Mutating a nanobody against a Helicobacter DUF7768 protein

The target is a DUF7768 domain-containing protein from Helicobacter, and the sequence used here may be just one domain of it.

Target sequence: MEEPKLICYVASPVKNILELENYTPKAWQRVMDMAESGCREVKERGYIPLSPVLLFAKVYCEEKQREEALKDGLALLAKCHCFYEVKSAYKSEGVAKEREVAIDLGLALLN

The binder is a nanobody, with three recognition loops (CDR1, CDR2 and CDR3) on a supporting framework.

Starting nanobody: EVQLVESGGGLVQAGGSLRLSCVASGISSSLINAAWYRQPPGNERDWVATIYGSILRYADSVKGRFTVSRDNAKNTLYLQMNSLEPEDTATYYCWDFDSEIWGQGTLVTVSS

Modelled complex:
């Protein structure tokens, strides 16, 4: 039986994309596509991807739930072994906070 | 299963007003985050407006004339259209972010 793969938290931008592209359905699709792309990269490297974006999209769907989603995402991050940040031109305060916490927790940074 | 039904379309003269409604039924707090699109005759669907929580966004061509709003108690999305122009003639669709479905559309015809 193989050793269990390590879990890698996949961080990707959300609000910055939505703000720049007027919260259109197309902007949301781009958010989901970036998260999915990050997860595929992590999976190809032999890790179990965990994206809070993909996981929370349909459960934390109200704006007032945004802070709760961030808090719960950080709790999941604390359970991961690795951290992967999706490469993008978007500057994201959420991703920056996740990176800071990953460093403080000593997670392996895949990029 | 969620279904969306638009209504309120019709024929109106340029400069007039219409209010469109989109009602969601089925399992849901649907239309929490939603958008309006329109499809002019013979053309592709164009984005018109988005309501995402407290955030409102509009296409440049309708800004200042159209207002999107939501009544959560009735699970209903509205589009108030003022100062209508012939170029606003289209079938109007609502779209729900959560369920990712379209309504059937309601036709708006603006005559000169």
């Amino acid at each position: 039986m193989e050793e269990p793969k390590l879990i890698c938290y996949v961080a990707s931008p959300v609000k910055n994309i939505l703000e720049l592209e007027n919260y259109t359905p197309k902007a949301w699709q781009r958010v989901m596509d970036m998260a999915e792309s990050g997860c595929r990269e992590v999976k190809e490297r032999g890790y179990i991807p965990l994206s809070p974006v993909l996981l929370f999209a349909k459960v934390y769907c109200e704006e007032k739930q945004r802070e709760e989603a961030l808090k719960d995402g950080l709790a999941l991050l604390a359970k991961c072994h690795c951290f992967y940040e999706v490469k993008s031109a978007y500057k994201s305060e959420g991703v920056a906070k996740e990176r800071e916490v990953a460093i403080d927790l000593g997670l392996a940074l895949l990029n | 299963e969620v279904q969306l039904v638009e209504s309120g379309g019709g024929l109106v003269q340029a400069g007039g007003s219409l209010r469109l409604s989109c009602v969601a039924s089925g399992i849901s707090s649907s239309l929490i985050n939603a958008a309006w699109y329109r499809q002019p005759p013979g053309n592709e669907r164009d984005w018109v407006a988005t309501i995402y929580g407290s955030i409102l966004r509009y296409a440049d061509s309708v800004k200042g004339r159209f207002t999107v709003s939501r009544d959560n108690a009735k699970n209903t999305l509205y589009l108030q259209m003022n100062s209508l122009e012939p170029e606003d003639t289209a079938t109007y669709y609502c779209w729900d972010f959560d369920s990712e479905i379209w309504g059937q559309g309601t036709l708006v015809t603006v005559s000169s």

Residues are numbered sequentially along each chain, not by an antibody scheme. The site spans two stretches of the target, Leu18 to Trp28 and Ala57 to Lys64, each part helix and part loop. All structures and binding outcomes here are computed predictions, and none is measured in an assay. Each round mutates the template, the best nanobody so far, and is judged against it.

Round 1. Claim: mutating phenylalanine 97 to leucine, in CDR3, gives a better binder than the template. Agree or disagree? Result: Disagree; it is predicted to bind far worse. In the template, Phe97 rests against target Thr24, Pro25 and Trp28, whereas the variant has no reliable binding pose. Leucine is also hydrophobic, so the likely loss is the broad, flat ring that suits proline and tryptophan surfaces.

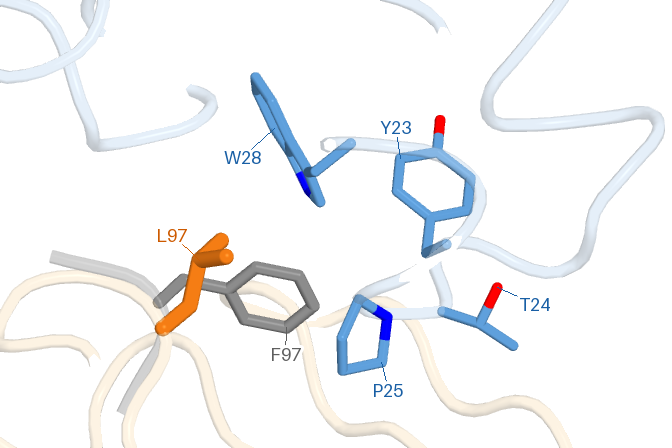
Phenylalanine 97 to leucine near target Thr24, Pro25 and Trp28, with the old side chain gray, the new one orange and target residues blue. Throughout, dashed lines are the polar contacts of just the one model drawn; the discussion ignores those that don't recur across predictions.

Round 2. Would asparagine 33 to lysine in CDR1, together with phenylalanine 97 to leucine, help or hurt the interaction? Result: Hurt; predicted binding is worse. The template's Asn33 hydrogen-bonds to the backbone of target Cys61, but the variant's placement is too uncertain to show what lysine does. The drop is smaller than with Leu97 alone, so the lysine may not be the problem.

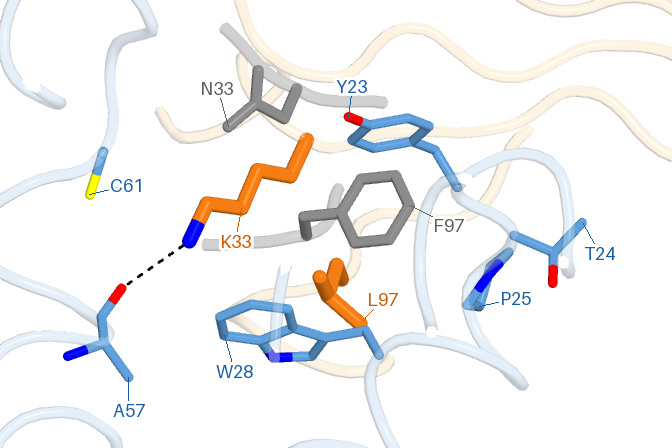
Asparagine 33 to lysine and phenylalanine 97 to leucine, with target Pro25, Trp28, Ala57 and Cys61.

Round 3. Do leucine 31 to phenylalanine in CDR1 and aspartate 98 to asparagine in CDR3 compromise recognition of the target? Result: No, predicted recognition improves, and this variant becomes the template. Neither side chain at position 31 makes steady contact. Asp98 has a backbone hydrogen bond to target Lys58, while the uncharged Asn98 only grazes Lys58 and Cys61. These contacts do not explain the gain, and neither mutation can be credited alone.

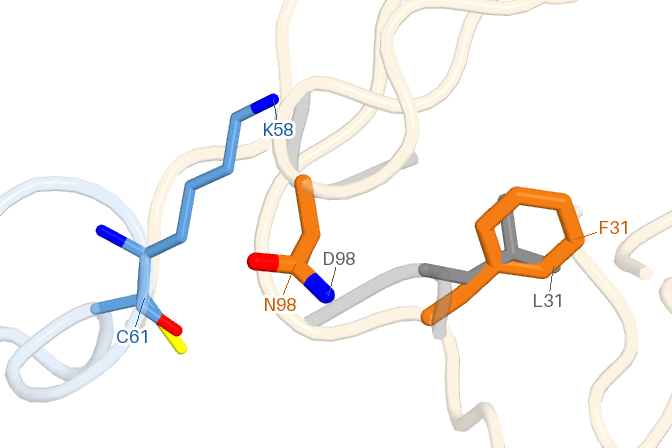
Leucine 31 to phenylalanine and aspartate 98 to asparagine, with target Lys58 and Cys61.

Round 4. Claim: tyrosine 52 to valine with arginine 57 to isoleucine, both in CDR2, beats the template. Agree or disagree? Result: Disagree; modelled binding is far worse. The template's Tyr52 lies against target Tyr23, and its Arg57 forms a salt bridge with target Glu19 and touches Asn22. The variant finds no dependable pose, plausibly because its shorter aliphatic side chains supply neither the ring nor the charge.

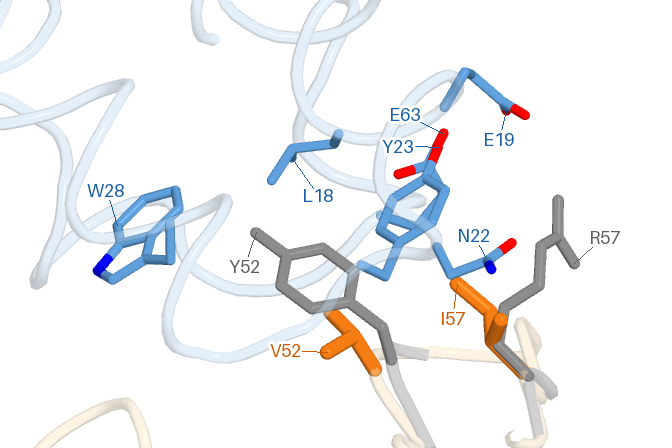
Tyrosine 52 to valine and arginine 57 to isoleucine, laid onto the earlier design's pose, with target Glu19, Asn22 and Tyr23.

Round 5. Would phenylalanine 97 to lysine and serine 99 to asparagine, both in CDR3, help or hurt? Result: Hurt, and badly, in the prediction. The variant cannot be placed with confidence. Since the template's Ser99 has no steady contact, suspicion falls on swapping the Phe97 ring for a flexible, charged chain beside target Pro25 and Trp28.

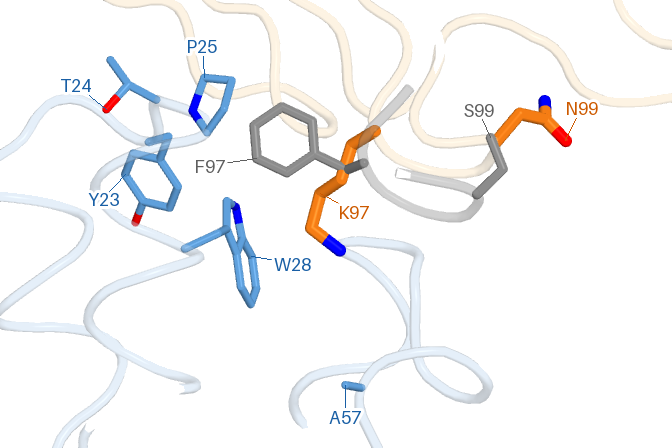
Phenylalanine 97 to lysine and serine 99 to asparagine, with target Thr24, Pro25 and Trp28.

Round 6. Do threonine 50 to leucine in CDR2 and tryptophan 95 to phenylalanine in CDR3 compromise recognition? Result: Yes, predicted recognition is severely compromised, and no clear pose emerges. The template's Thr50 touches target Tyr23 and hydrogen-bonds to its backbone, while Trp95 sits against target Pro25. Leucine lacks the hydroxyl and phenylalanine offers a smaller ring; either could matter.

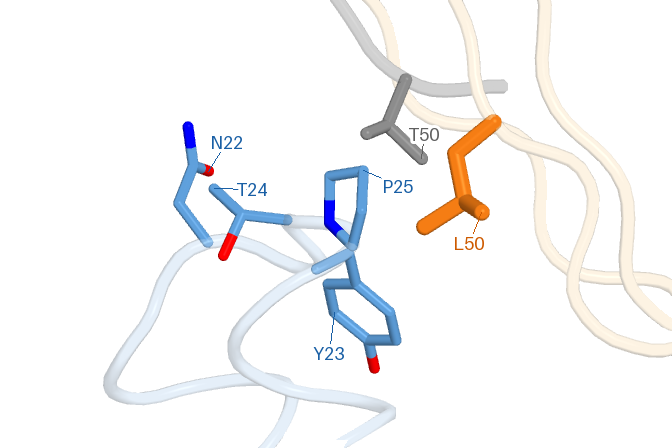
Threonine 50 to leucine, with target Asn22, Tyr23, Thr24 and Pro25.

Round 7. Claim: isoleucine 32 to proline in CDR1, with threonine 50 to alanine, improves on the template. Agree or disagree? Result: Disagree; it is expected to bind far worse, and its pose is uncertain. The template's Ile32 contacts target Cys61 and Glu62. Proline may distort that CDR1 segment by restricting its backbone, while alanine cannot make Thr50's hydrogen bond to target Tyr23.

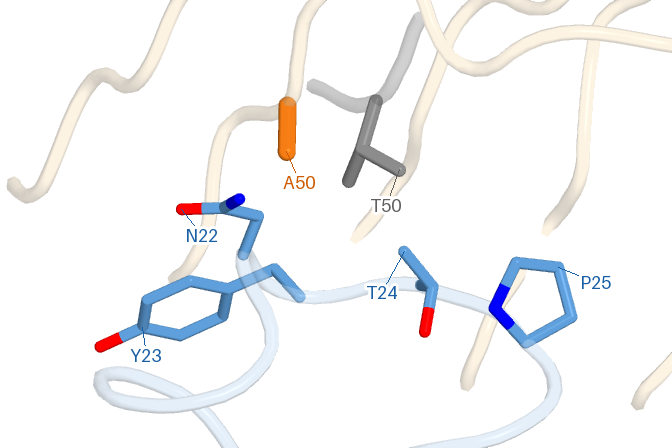
Threonine 50 to alanine, with target Asn22, Tyr23, Thr24 and Pro25.

Round 8. Would threonine 50 to isoleucine and tyrosine 52 to phenylalanine help or hurt? Result: Hurt; computed binding falls sharply. Both original CDR2 residues meet target Tyr23, but the variant has no trustworthy pose. The mutations keep threonine's branching and tyrosine's ring while removing both hydroxyls, which suggests that similar shape is not enough here.

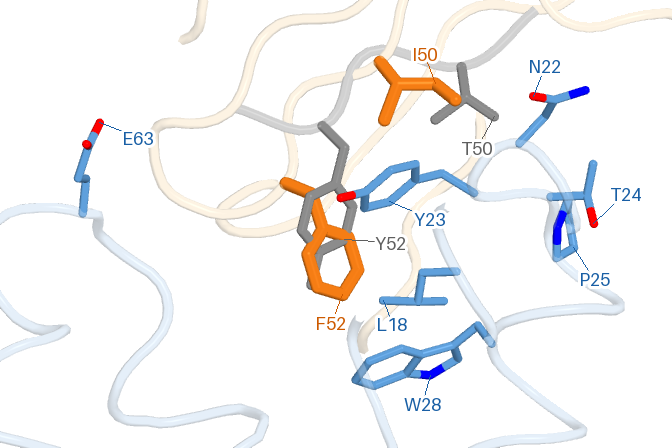
Threonine 50 to isoleucine and tyrosine 52 to phenylalanine, with target Leu18, Tyr23, Trp28 and Glu63.

Round 9. Does alanine 35 to methionine, in CDR1, compromise recognition? Result: Yes, modelled recognition is far poorer. The template's Ala35 touches target Pro25, as do its Tyr37, Trp95 and Phe97. With methionine, no convincing pose remains. The small alanine probably leaves room for the proline, which a long side chain would crowd out.

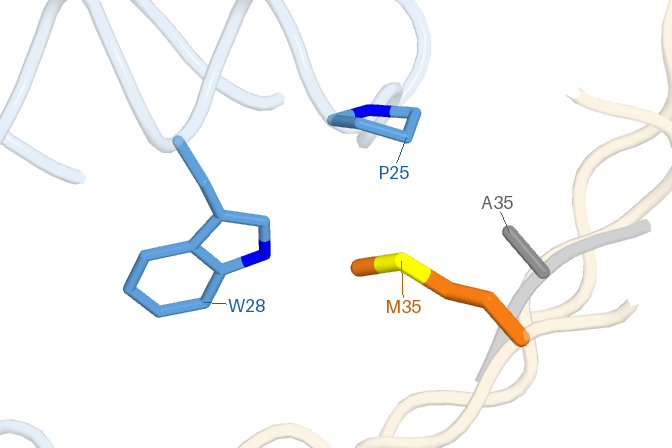
Alanine 35 to methionine, with target Pro25 and Trp28.

Round 10. Claim: threonine 50 to valine, with glutamate 100 to lysine in CDR3, makes a better binder. Agree or disagree? Result: Disagree; predicted binding is far worse, with no settled pose. Valine matches threonine's size but cannot hydrogen-bond through its side chain to target Tyr23. The template's Glu100 lies against target Lys58, so a lysine there could also bring charge repulsion.

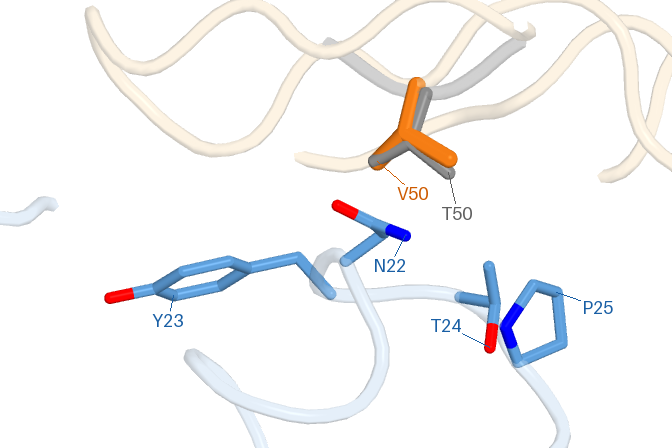
Threonine 50 to valine, with target Asn22, Tyr23, Thr24 and Pro25.

Round 11. Would threonine 50 to arginine and phenylalanine 97 to asparagine help or hurt? Result: Hurt, by a wide predicted margin, and the pose is unreliable. Arginine may be too long for Thr50's place against target Tyr23, and the small, polar asparagine is unlikely to cover target Pro25 and Trp28 as Phe97 does.

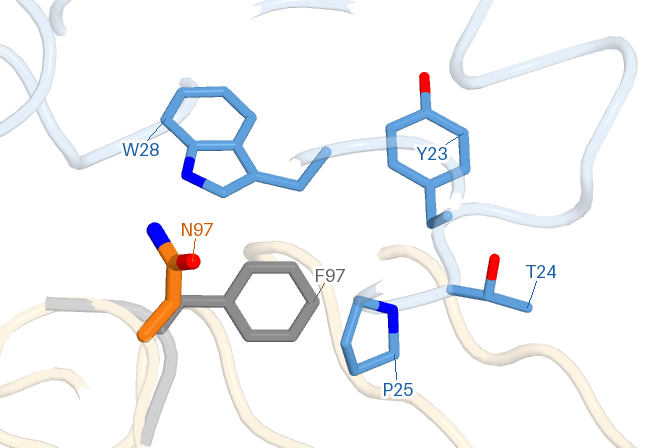
Phenylalanine 97 to asparagine, laid onto the earlier design's pose, with target Thr24, Pro25 and Trp28.

Round 12. Do threonine 50 to isoleucine and arginine 57 to threonine compromise recognition? Result: Yes, computed recognition suffers heavily, and the variant lacks a credible pose. Isoleucine gives up the hydroxyl that bonds to target Tyr23, and threonine has neither the reach nor the charge to pair with target Glu19. CDR2 probably loses its polar hold on this stretch.

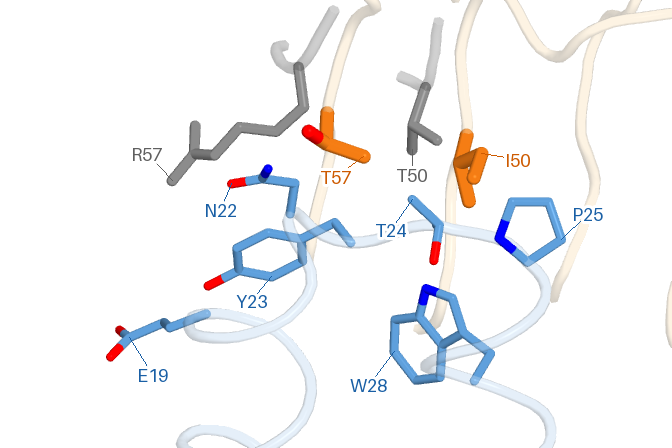
Threonine 50 to isoleucine and arginine 57 to threonine, with target Glu19, Asn22 and Tyr23.

Round 13. Claim: isoleucine 32 to glutamate with asparagine 33 to lysine, both in CDR1, beats the template. Agree or disagree? Result: Agree, it is predicted to bind better and becomes the template. Where Ile32 touches target Cys61 and Glu62, Glu32 forms a salt bridge with target Lys64. Lys33 trades asparagine's backbone partner, target Cys61, for Ala57, and forms a salt bridge with target Glu62. The nanobody's Tyr52 also gains a hydrogen bond to Glu62 and packing against target Trp28 and Glu63. Matching this loop's charges is a likely explanation, though the credit belongs to the pair.

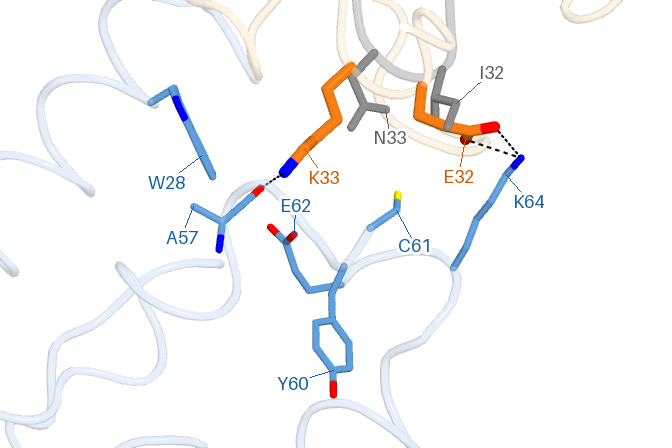
Isoleucine 32 to glutamate and asparagine 33 to lysine, with target Ala57, Cys61, Glu62 and Lys64.

Round 14. Would glycine 53 to serine, in CDR2, help or hurt? Result: Hurt; modelled binding is worse. Gly53 only brushes target Cys61, Glu63 and Lys64, whereas serine presses against Glu63. Meanwhile the nanobody loses Lys33's salt bridge to Glu62, Glu32's packing against Lys64 and Tyr52's against Glu63. Even a small side chain seems to shift the neighboring contacts.

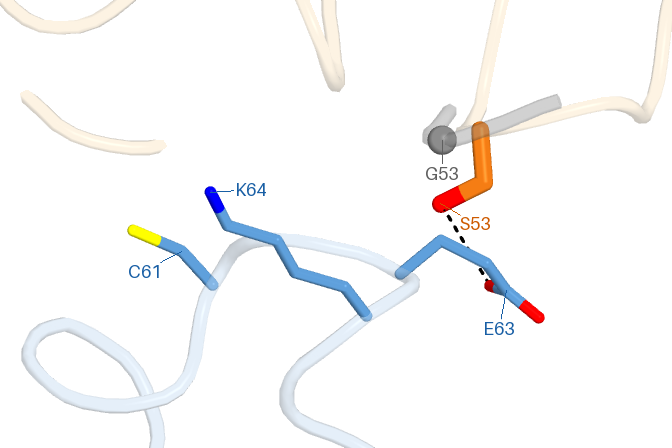
Glycine 53 to serine, with target Cys61, Glu63 and Lys64.

Round 15. Does serine 54 to tyrosine, in CDR2, compromise recognition? Result: Yes, predicted recognition is far worse. Ser54 hydrogen-bonds to target Glu63 through both backbone and side chain, while tyrosine merely leans on it. Glu32 leaves target Lys64 for Glu62, losing its salt bridge, and Lys33's backbone partner switches from target Ala57 to Cys61. The bulky ring probably prevents the close approach that serine allows.

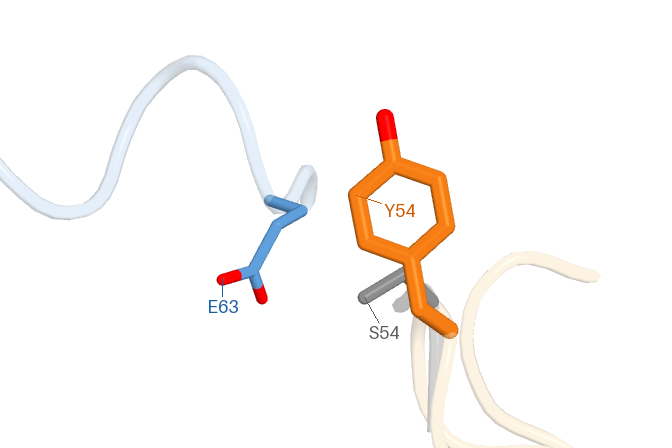
Serine 54 to tyrosine, with target Glu63.

Round 16. Claim: glutamate 32 to aspartate with serine 54 to aspartate makes a better binder. Agree or disagree? Result: Disagree; it is expected to bind worse. Asp32 touches target Cys61 instead of pairing with Lys64, perhaps because it is too short. Asp54 loses serine's hydrogen bonds and only skims target Glu63 and Lys64, and Glu63 may repel it. The nanobody's Lys33 and Tyr52 also lose their polar links to target Glu62.

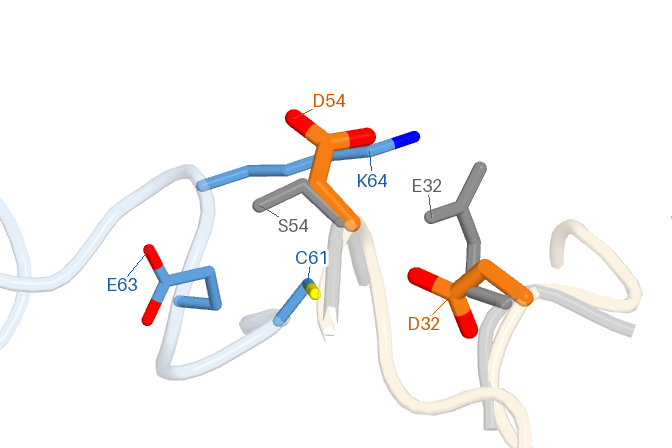
Glutamate 32 to aspartate and serine 54 to aspartate, with target Cys61, Glu63 and Lys64.

Round 17. Would asparagine 98 to glutamate, in CDR3, help or hurt? Result: Hurt; computed binding is worse. In the current template Asn98 rests against target Lys58, but glutamate scarcely reaches it and forms no salt bridge. Together with round 3, this hints that a neutral side chain suits the position better than an acid, despite the nearby lysine.

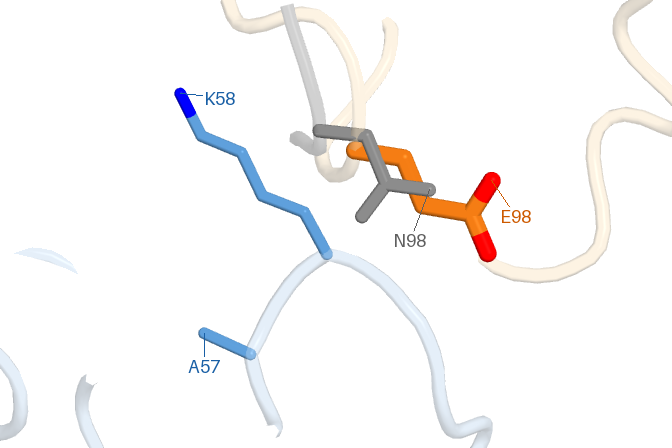
Asparagine 98 to glutamate, with target Ala57 and Lys58.

Round 18. Does serine 99 to valine, in CDR3, compromise recognition? Result: No, predicted recognition improves, and the variant becomes the template. Neither residue touches the target steadily, and the nanobody's Phe97 even loses contact with target Thr24. The contacts leave the gain unexplained, although a branched side chain might steady the loop.

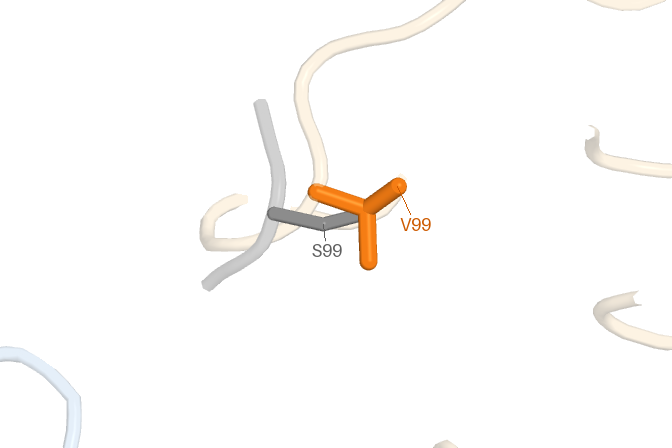
Serine 99 to valine, with no target residue close enough to be drawn.

Round 19. Claim: threonine 50 to alanine with arginine 57 to lysine improves on the template. Agree or disagree? Result: Disagree; predicted binding is far worse. Ala50 touches target Pro25 and loses threonine's hold on Tyr23. Lys57 still contacts Tyr23 and hydrogen-bonds to target Asn22, but arginine's salt bridge to Glu19 is gone despite the retained charge. Elsewhere, Lys33 gains target Trp28 and Asn98 a backbone hydrogen bond to Lys58, while Glu32, Lys33 and Tyr52 lose contacts with target Lys64, Tyr60 and Glu62, respectively. The new contacts apparently cannot replace the old.

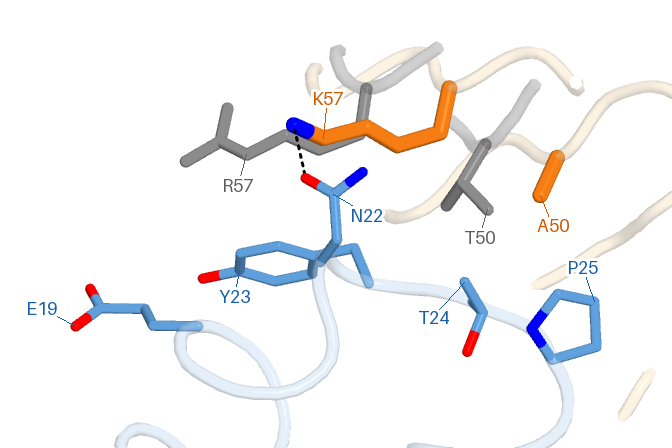
Threonine 50 to alanine and arginine 57 to lysine, with target Glu19, Asn22, Tyr23 and Pro25.

The best design overall is the round 18 variant, which carries Phe31, Glu32, Lys33, Asn98 and Val99. It has a confidently modelled interface and is predicted to bind far better than the starting nanobody.

Final nanobody: EVQLVESGGGLVQAGGSLRLSCVASGISSSFEKAAWYRQPPGNERDWVATIYGSILRYADSVKGRFTVSRDNAKNTLYLQMNSLEPEDTATYYCWDFNVEIWGQGTLVTVSS

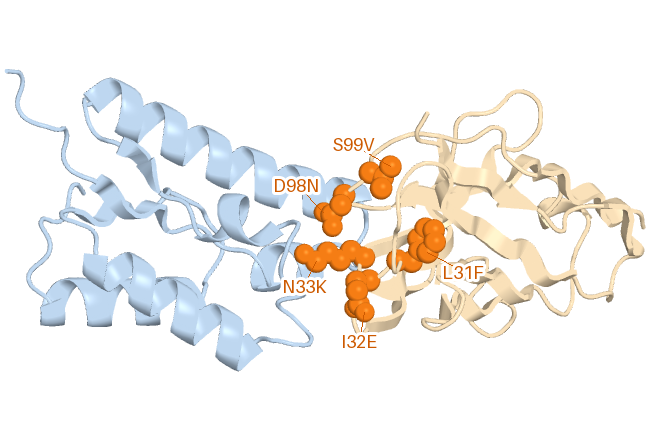
The whole final complex, with the target pale blue, the nanobody pale orange and side chains that differ from the start as orange spheres.

What does this target want from a binder? Around target Pro25 and Trp28, the predictions favor an aromatic ring at nanobody position 97 and a small residue at 35, with Tyr37 and Trp95 completing the packing on the proline. Along target Glu19 to Tyr23, they favor keeping the nanobody's Thr50 hydroxyl, Tyr52 ring and Arg57 salt bridge. Every variant that changes these three is predicted to bind far worse, though each carries a second mutation.

At target Glu62 to Lys64, the predictions favor complementary charges with enough reach, the nanobody's Glu32 for Lys64 and Lys33 for Glu62, along with glycine at 53 and a small hydrogen-bonding serine at 54. In CDR3, they prefer asparagine to glutamate at 98 and valine to serine at 99. They disfavor adding bulk at 35, 53 or 54, removing the ring at 97, and giving up established polar contacts for side chains that are merely similar in shape or charge.